# A nanobody against a tetratricopeptide repeat protein

The target, a tetratricopeptide repeat protein from Myxococcota: MGIRAATCACLLIGVSLATTSQAQGTAKQDKPAKADSGAVKKDPDGLKGISPFWEAVNRGNSAYIARDYDKAITEFREAITKEPQNALGHYRMAEAQRAKGDLPAAEASLTDALRYAGNNPPLRAKIQFLMADLKEREKAYDDAIAKWTDYEGAAAKPESKAYAETAPERKKRIETWKQLVKDYGAVKARIAKRLAEDDKK

The starting nanobody, numbered sequentially: EVQLLESGGGLVQPGGSLRLSCAASGRTLSNFYLAWFRQAPGKERELVSEIFASGIAAYADSVKGRFTISRDNSKNTLYLQMNSLKPEDTAVYYCNADLTDGYYTLDYWGQGTLVTVSS

Co-folded model of the target and the binder:
Amino acid sequence: MGIRAATCACLLIGVSLATTSQAQGTAKQDKPAKADSGAVKKDPDGLKGISPFWEAVNRGNSAYIARDYDKAITEFREAITKEPQNALGHYRMAEAQRAKGDLPAAEASLTDALRYAGNNPPLRAKIQFLMADLKEREKAYDDAIAKWTDYEGAAAKPESKAYAETAPERKKRIETWKQLVKDYGAVKARIAKRLAEDDKK
Amino acid sequence: EVQLLESGGGLVQPGGSLRLSCAASGRTLSNFYLAWFRQAPGKERELVSEIFASGIAAYADSVKGRFTISRDNSKNTLYLQMNSLKPEDTAVYYCNADLTDGYYTLDYWGQGTLVTVSS
Repeated sequence: MGIRAATCACLLIGVSLATTSQAQGTAKQDKPAKADSGAVKKDPDGLKGISPFWEAVNRGNSAYIARDYDKAITEFREAITKEPQNALGHYRMAEAQRAKGDLPAAEASLTDALRYAGNNPPLRAKIQFLMADLKEREKAYDDAIAKWTDYEGAAAKPESKAYAETAPERKKRIETWKQLVKDYGAVKARIAKRLAEDDKK
Repeated sequence: EVQLLESGGGLVQPGGSLRLSCAASGRTLSNFYLAWFRQAPGKERELVSEIFASGIAAYADSVKGRFTISRDNSKNTLYLQMNSLKPEDTAVYYCNADLTDGYYTLDYWGQGTLVTVSS
């Protein structure tokens, strides 16, 4: 009954049917009438109705600005425990881990963030930018080129509000560097061959 | 191609313990989201516990404090330590491994291991 035909046609049809214009064309003036969650207590300092998730994110942001990256990571981890499926917590933790210089940890957190970023084009573009930048910083250049290609696709969507031209600029920088390394290697080989020939004398 | 193989299920008395294992072959799971799901007879499959690539773990309310999820990337294996087992924990337990990479999502499931909690 609910067995979908696998594959590509469903997504293309879904894109046609995903007439976001329909959702956009219903700009109703009402705010969502949410059921009272009852779980969130007001902050006595006047942060009314802020969820525990956002309280932790705010504390993490403050610690990050103060360059206390260990505290920032602790607070963003707390945010993640409150909303494990919210890409923002994972993304903020990755930023703090990157700033602390823990690139493997940042990469893991970005992978977790990407899992939940599909309905948020601006955040998805930011995540993919950092993934590409991390590969570049790790000098994993073939991987970095692949990640810049992913970013370029995300940034090409207008709703991402991202600058897509960063991707070809970074790829060109990587290709230039690879060529310089290759050229330097050829020079070293030529010098070593000449030295070996001189030793035969 | 990833294959996931669960083990460690069996019959245990209420209050007992079991440790489930999920061994992966074909690909390392180091950056995967990993999870345990379970399906009791006549019920829908439900999330029991999850562990993110970052190492953060989360649990369903019904198992918090009794179950512990962990991963050993060197052995390419996911674990679920189940303590203080109750009859309502009786189910087939499934290992899930999921990776999003670019616009590409990989989603793998094991065949399941039966846990029976009964006198």

All structures and mutation effects here are computed predictions, not measurements.

## 1. Ala58Val

Q: Binder Ala58, in CDR2, only grazes Pro84 in a target loop. What is the expected effect of Ala58Val?

A: It is expected to enhance binding, and becomes the incumbent. The pose shifts and Val58 rests against Pro84, its extra methyl groups probably closing a small nonpolar gap.

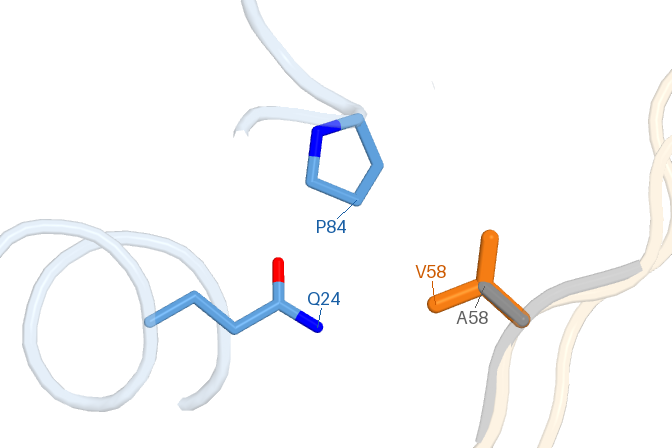
Ala58Val near target Pro84, with the old side chain gray, the new one orange and target residues blue. Throughout, dashed lines are the polar contacts of just the one model drawn; the description keeps to bonds found in a majority of the models.

## 2. Tyr33Leu + Phe52Glu

Q: Tyr33, in CDR1, lies against target Arg115, and Phe52, in CDR2, against Pro84, His90, Asp112 and Tyr116. How does Tyr33Leu + Phe52Glu affect the favourability of binding?

A: Predicted favourability falls steeply, and no reliable pose emerges. Replacing a well-surrounded ring with a carboxylate beside Asp112 is plausibly costly, though Leu33 may contribute.

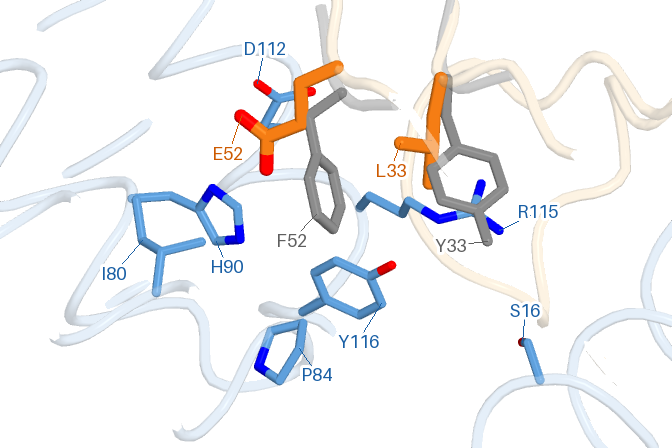
Tyr33Leu + Phe52Glu near target Pro84, His90, Asp112, Arg115 and Tyr116.

## 3. Asp98Pro

Q: Asp98, in CDR3, touches target Arg115 and forms a salt bridge with it. Would you keep Asp98Pro or drop it?

A: Drop it; predicted binding suffers badly. Pro98 makes a backbone hydrogen bond to Arg115, but the pose moves. Binder Thr100 leaves target Leu114 and Arg115, and binder Asp101 loses its salt bridge to target Lys147. Proline's rigidity probably distorts the loop.

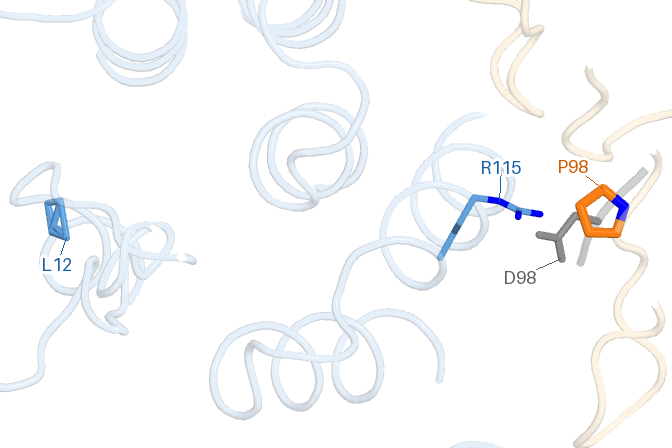
Asp98Pro near target Arg115.

## 4. Ser54Asn + Ile56Val + Gly102Pro + Tyr103Phe

Q: Ser54 hydrogen-bonds to target Asp112, and Ile56 meets Arg77, Ile80 and Met93. Gly102's backbone bonds to target Arg124, while Tyr103 touches Arg124 and Asp150 and bonds to the backbone of Asp150 and Ala154. Does mutating all four give a better binder than the incumbent?

A: No, it is predicted to be far poorer, with no trustworthy pose. Lost hydroxyls, a shorter side chain and a stiffened loop could each be responsible.

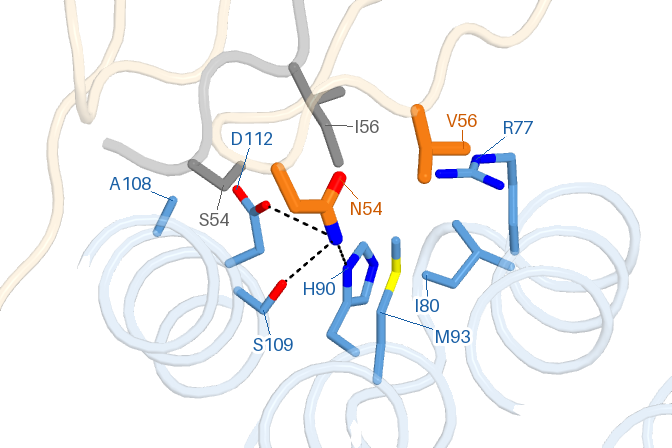
Ser54Asn + Ile56Val near target Arg77, Ile80, Met93 and Asp112.

## 5. Tyr59Ile + Gly102Phe

Q: Tyr59 has no stable target contact, and Gly102 offers just its backbone bond to target Arg124. What should Tyr59Ile + Gly102Phe do to binding?

A: It is expected to diminish it. Ile59 makes no lasting contact either. Phe102 keeps the bond and reaches target Leu114, Ile127, Gln128 and Met131, but the binder shifts, losing Asp101's salt bridge and Tyr103's contact with Arg124. The ring may fit only by displacing its neighbours.

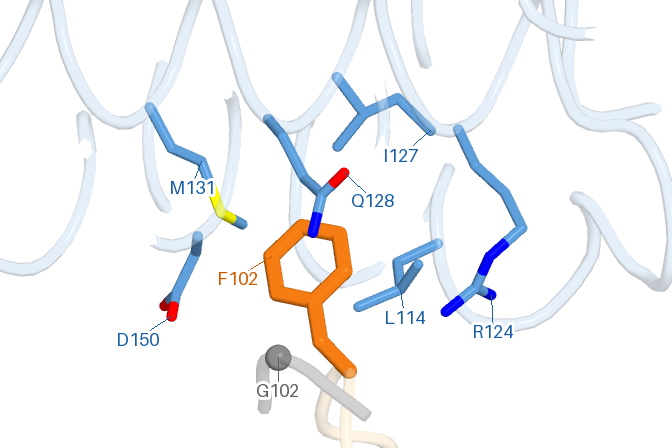
Gly102Phe near target Leu114, Arg124, Ile127, Gln128 and Met131.

## 6. Ala53Arg + Thr105Ser

Q: Ala53 sits against target Ala108, with its backbone bonded to Asp112; Thr105 has no steady partner. How does favourability respond to Ala53Arg + Thr105Ser?

A: It drops sharply in the prediction, leaving no dependable pose. Arginine is the likelier cause, being long and charged in a spot close against a target helix.

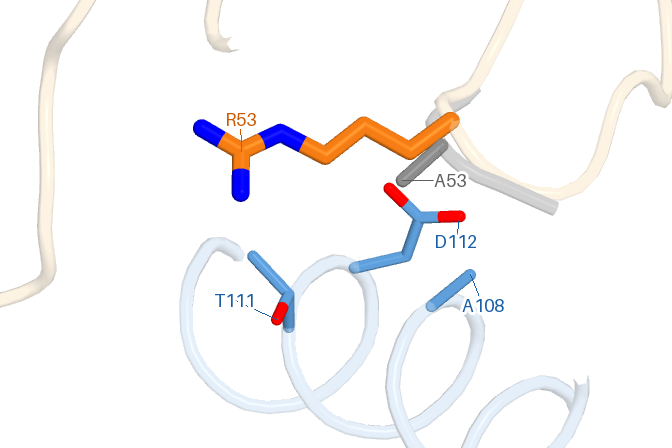
Ala53Arg near target Ala108, Thr111 and Asp112.

## 7. Tyr33Pro + Phe52Thr + Ala53Gly + Asp98Ala

Q: Tyr33 and Asp98 engage target Arg115, Phe52 fills the space among Pro84, His90, Asp112 and Tyr116, and Ala53 meets Ala108 and Asp112. Is this fourfold mutant one to keep or drop?

A: Drop it; modelled binding is much worse and the pose is unresolved. Every replacement is smaller, so too much contact surface probably disappears at once.

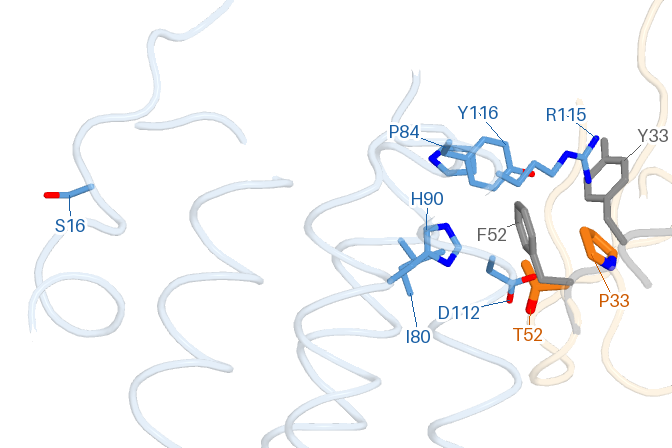
Tyr33Pro + Phe52Thr near target Pro84, His90, Asp112, Arg115 and Tyr116.

## 8. Ser54Asn + Asp107Met

Q: Ser54 holds target Asp112 through both backbone and side chain, while Asp107 has no stable contact. Is the Ser54Asn + Asp107Met version better than the incumbent?

A: No, its predicted binding is far poorer. Asn54 keeps the backbone bond, but its side chain touches target Ala108 and Ser109 and bonds to the latter. Met107 finds no steady partner. The pose shifts, breaking Asp98's salt bridge and Thr100's contacts. Serine's short reach may be what holds Asp112 in register, though Met107 could matter indirectly.

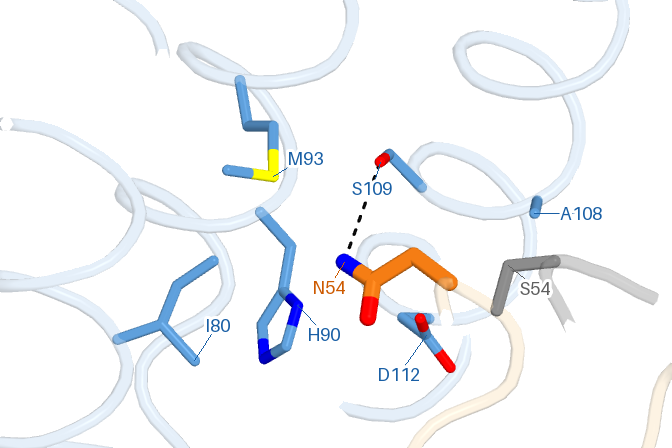
Ser54Asn near target Ala108, Ser109 and Asp112.

## 9. Tyr33Lys + Ile56Lys

Q: Tyr33 leans on target Arg115, and Ile56 on Arg77, Ile80 and Met93. What effect do you expect from Tyr33Lys + Ile56Lys?

A: Binding is expected to weaken greatly, and no convincing pose appears. Each lysine would put a positive charge near a target arginine, and Lys56 would suit the greasy Ile80 and Met93 poorly.

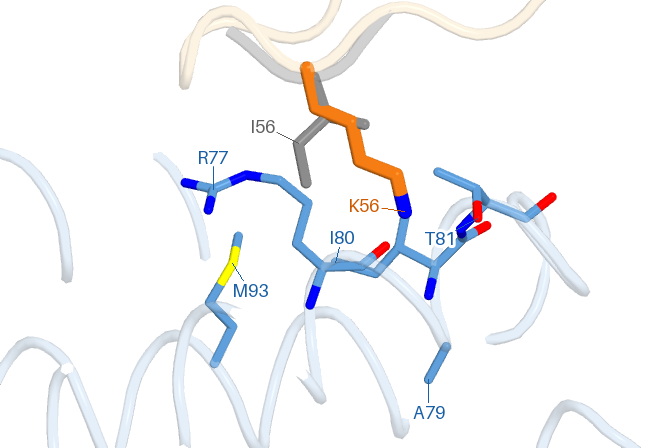
Ile56Lys near target Arg77, Ile80 and Met93.

## 10. Tyr33Ile + Asp98Val

Q: Tyr33 and Asp98 both touch target Arg115, the aspartate through a salt bridge. Which way does Tyr33Ile + Asp98Val move the favourability of binding?

A: Predicted favourability goes up, making this the incumbent. In a shifted pose, Ile33 contacts target Asp112, Arg115 and Tyr116, Val98 stays against Arg115, and binder Glu50 gains a hydrogen bond to Tyr116. Compact, branched side chains may seat better on this helix, though neither mutation is tested alone. The salt bridge appears dispensable, which supports blaming proline itself in step 3.

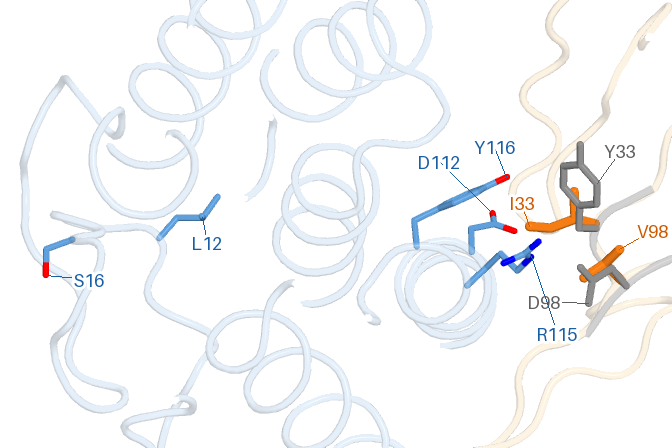
Tyr33Ile + Asp98Val near target Asp112, Arg115 and Tyr116.

## 11. Glu50Leu + Ala53Arg + Ser54His + Val98Asp

Q: Glu50 bonds to target Tyr116, Ala53 touches Ala108, both Ala53 and Ser54 bond to Asp112, and Val98 rests on Arg115. Would you keep or drop these four mutations?

A: Drop them; predicted binding suffers heavily, with no credible pose. Leucine cannot make Glu50's bond, and two bulky residues probably crowd Asp112. The effect of restoring Asp98 cannot be separated out.

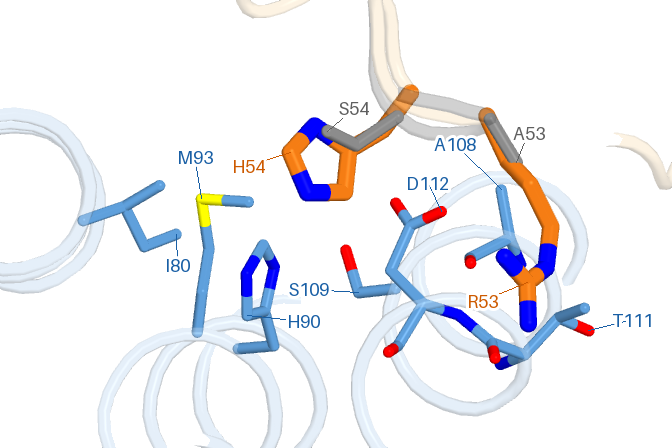
Ala53Arg + Ser54His near target Ala108, Ser109 and Asp112.

## 12. Ala53Val + Asp101Thr + Gly102Ala + Tyr103Arg

Q: Ala53 meets target Ala108 and Asp112. Asp101 pairs with target Lys147 but lies near the like-charged Asp150. Gly102 bonds to target Arg124, and Tyr103 touches Asp150 and bonds to its backbone and Ala154's. Does this variant beat the incumbent?

A: Yes, it is the better predicted binder and takes over. Val53 adds target Thr111 and Ala102 adds Asp150, both keeping their backbone bonds. Thr101 merely brushes Leu114 and Arg124, and Arg103 brushes Asp150. Snugger packing and less repulsion near Asp150 may outweigh the lost polar contacts, but no single mutation can take the credit.

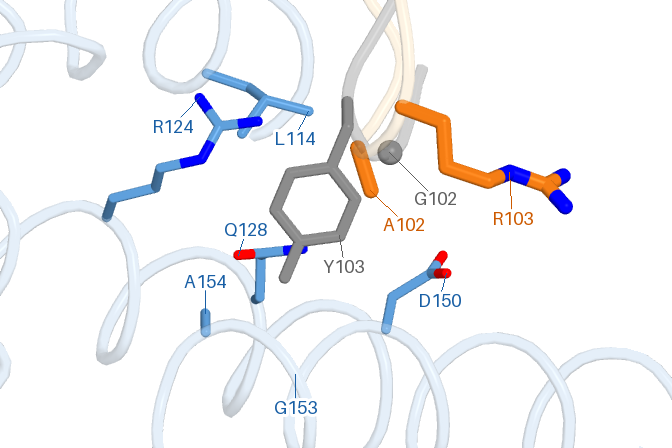
Gly102Ala + Tyr103Arg near target Arg124, Asp150 and Ala154.

## 13. Val53Arg + Thr100Tyr + Ala102Ser + Arg103His

Q: Val53 contacts target Ala108, Thr111 and Asp112, and Thr100 contacts Leu114 and Arg115. Ala102 meets Arg124 and Asp150, which Arg103 also skims. What is expected when all four change?

A: Binding is expected to diminish sharply, and the pose is uncertain. Arg53 again accompanies a large loss, suggesting too little room there, although Tyr100 could also crowd the helix.

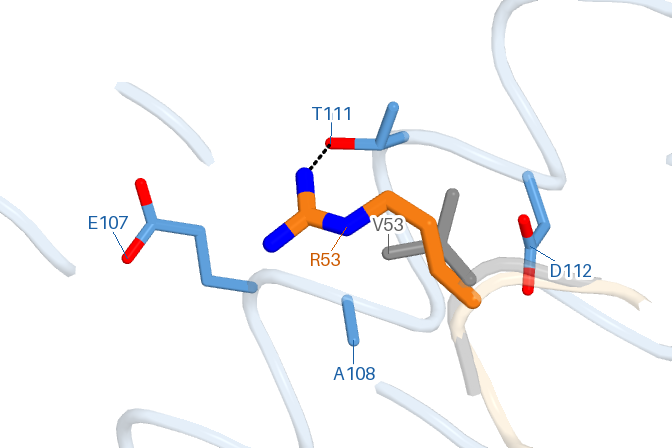
Val53Arg near target Ala108, Thr111 and Asp112.

## 14. Thr101Ser + Ala102Leu

Q: Thr101 lightly touches target Leu114 and Arg124, while Ala102 bonds to Arg124 and rests on Asp150. How is favourability affected by Thr101Ser + Ala102Leu?

A: It is predicted to go down. Ser101 grazes only Leu114, whereas Leu102 keeps alanine's contacts and adds Leu114 and Gln128. These contacts do not readily explain the loss, but with step 5 they hint that bulk at 102 is unhelpful.

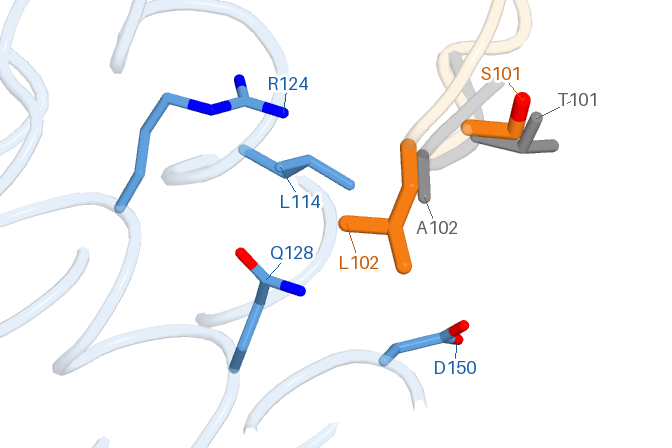
Thr101Ser + Ala102Leu near target Leu114, Arg124, Gln128 and Asp150.

## 15. Ser54Arg

Q: Ser54 still makes backbone and side-chain hydrogen bonds to target Asp112. Would you keep Ser54Arg or drop it?

A: Drop it; predicted binding is far weaker. The pose shifts, and Arg54 keeps only the backbone bond, lying against target Ala105 and Ala108 and near the positive Arg77. It probably overshoots Asp112 and meets repulsion instead.

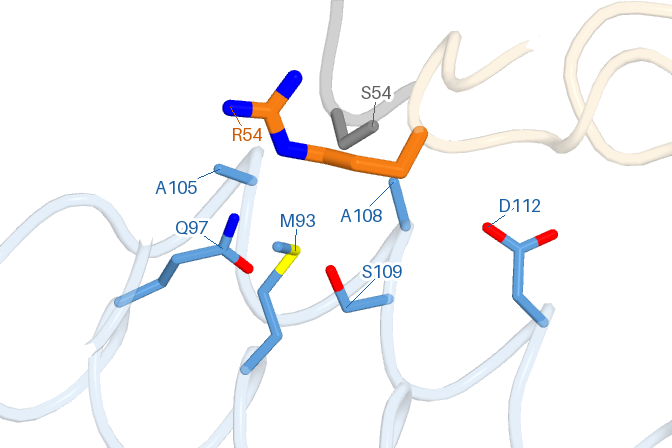
Ser54Arg near target Ala105, Ala108 and Asp112.

## What this target wants

The best design comes from step 12 and carries Tyr33Ile + Ala53Val + Ala58Val + Asp98Val + Asp101Thr + Gly102Ala + Tyr103Arg. It is predicted to bind far better than the start, with a confidently modelled interface.

Its sequence: EVQLLESGGGLVQPGGSLRLSCAASGRTLSNFILAWFRQAPGKERELVSEIFVSGIAVYADSVKGRFTISRDNSKNTLYLQMNSLKPEDTAVYYCNAVLTTARYTLDYWGQGTLVTVSS

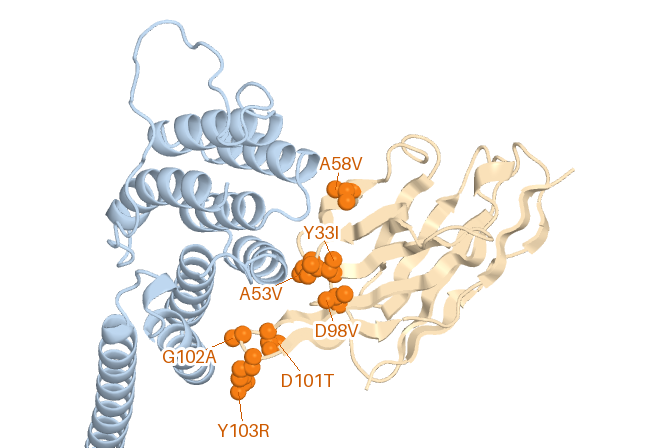
The final complex, with the target pale blue, the binder pale orange and side chains that differ from the start as orange spheres.

The predictions favour a CDR2 that fits closely around target Asp112, with a small hydroxyl at binder position 54 and backbone bonds from 53 and 54. Nonpolar side chains surround this anchor: Phe52 among target Ile80, Pro84, His90 and Tyr116, Val53 on Ala108 and Thr111, Ile56 on Ile80 and Met93, and Val58 on Pro84.

Along the target helix bearing Arg115, they favour compact, branched residues (Ile33, Val98 and Thr100), with binder Glu50 bonding to target Tyr116. Position 102 does best with a small residue whose backbone bonds to target Arg124.

They disfavour proline at 98 and arginine at 54, each tested alone. On the weaker evidence of combined mutations, they also disfavour other large residues at 54, arginine at 53, lysine at 33 or 56, loss of the ring at 52 and bulk at 102.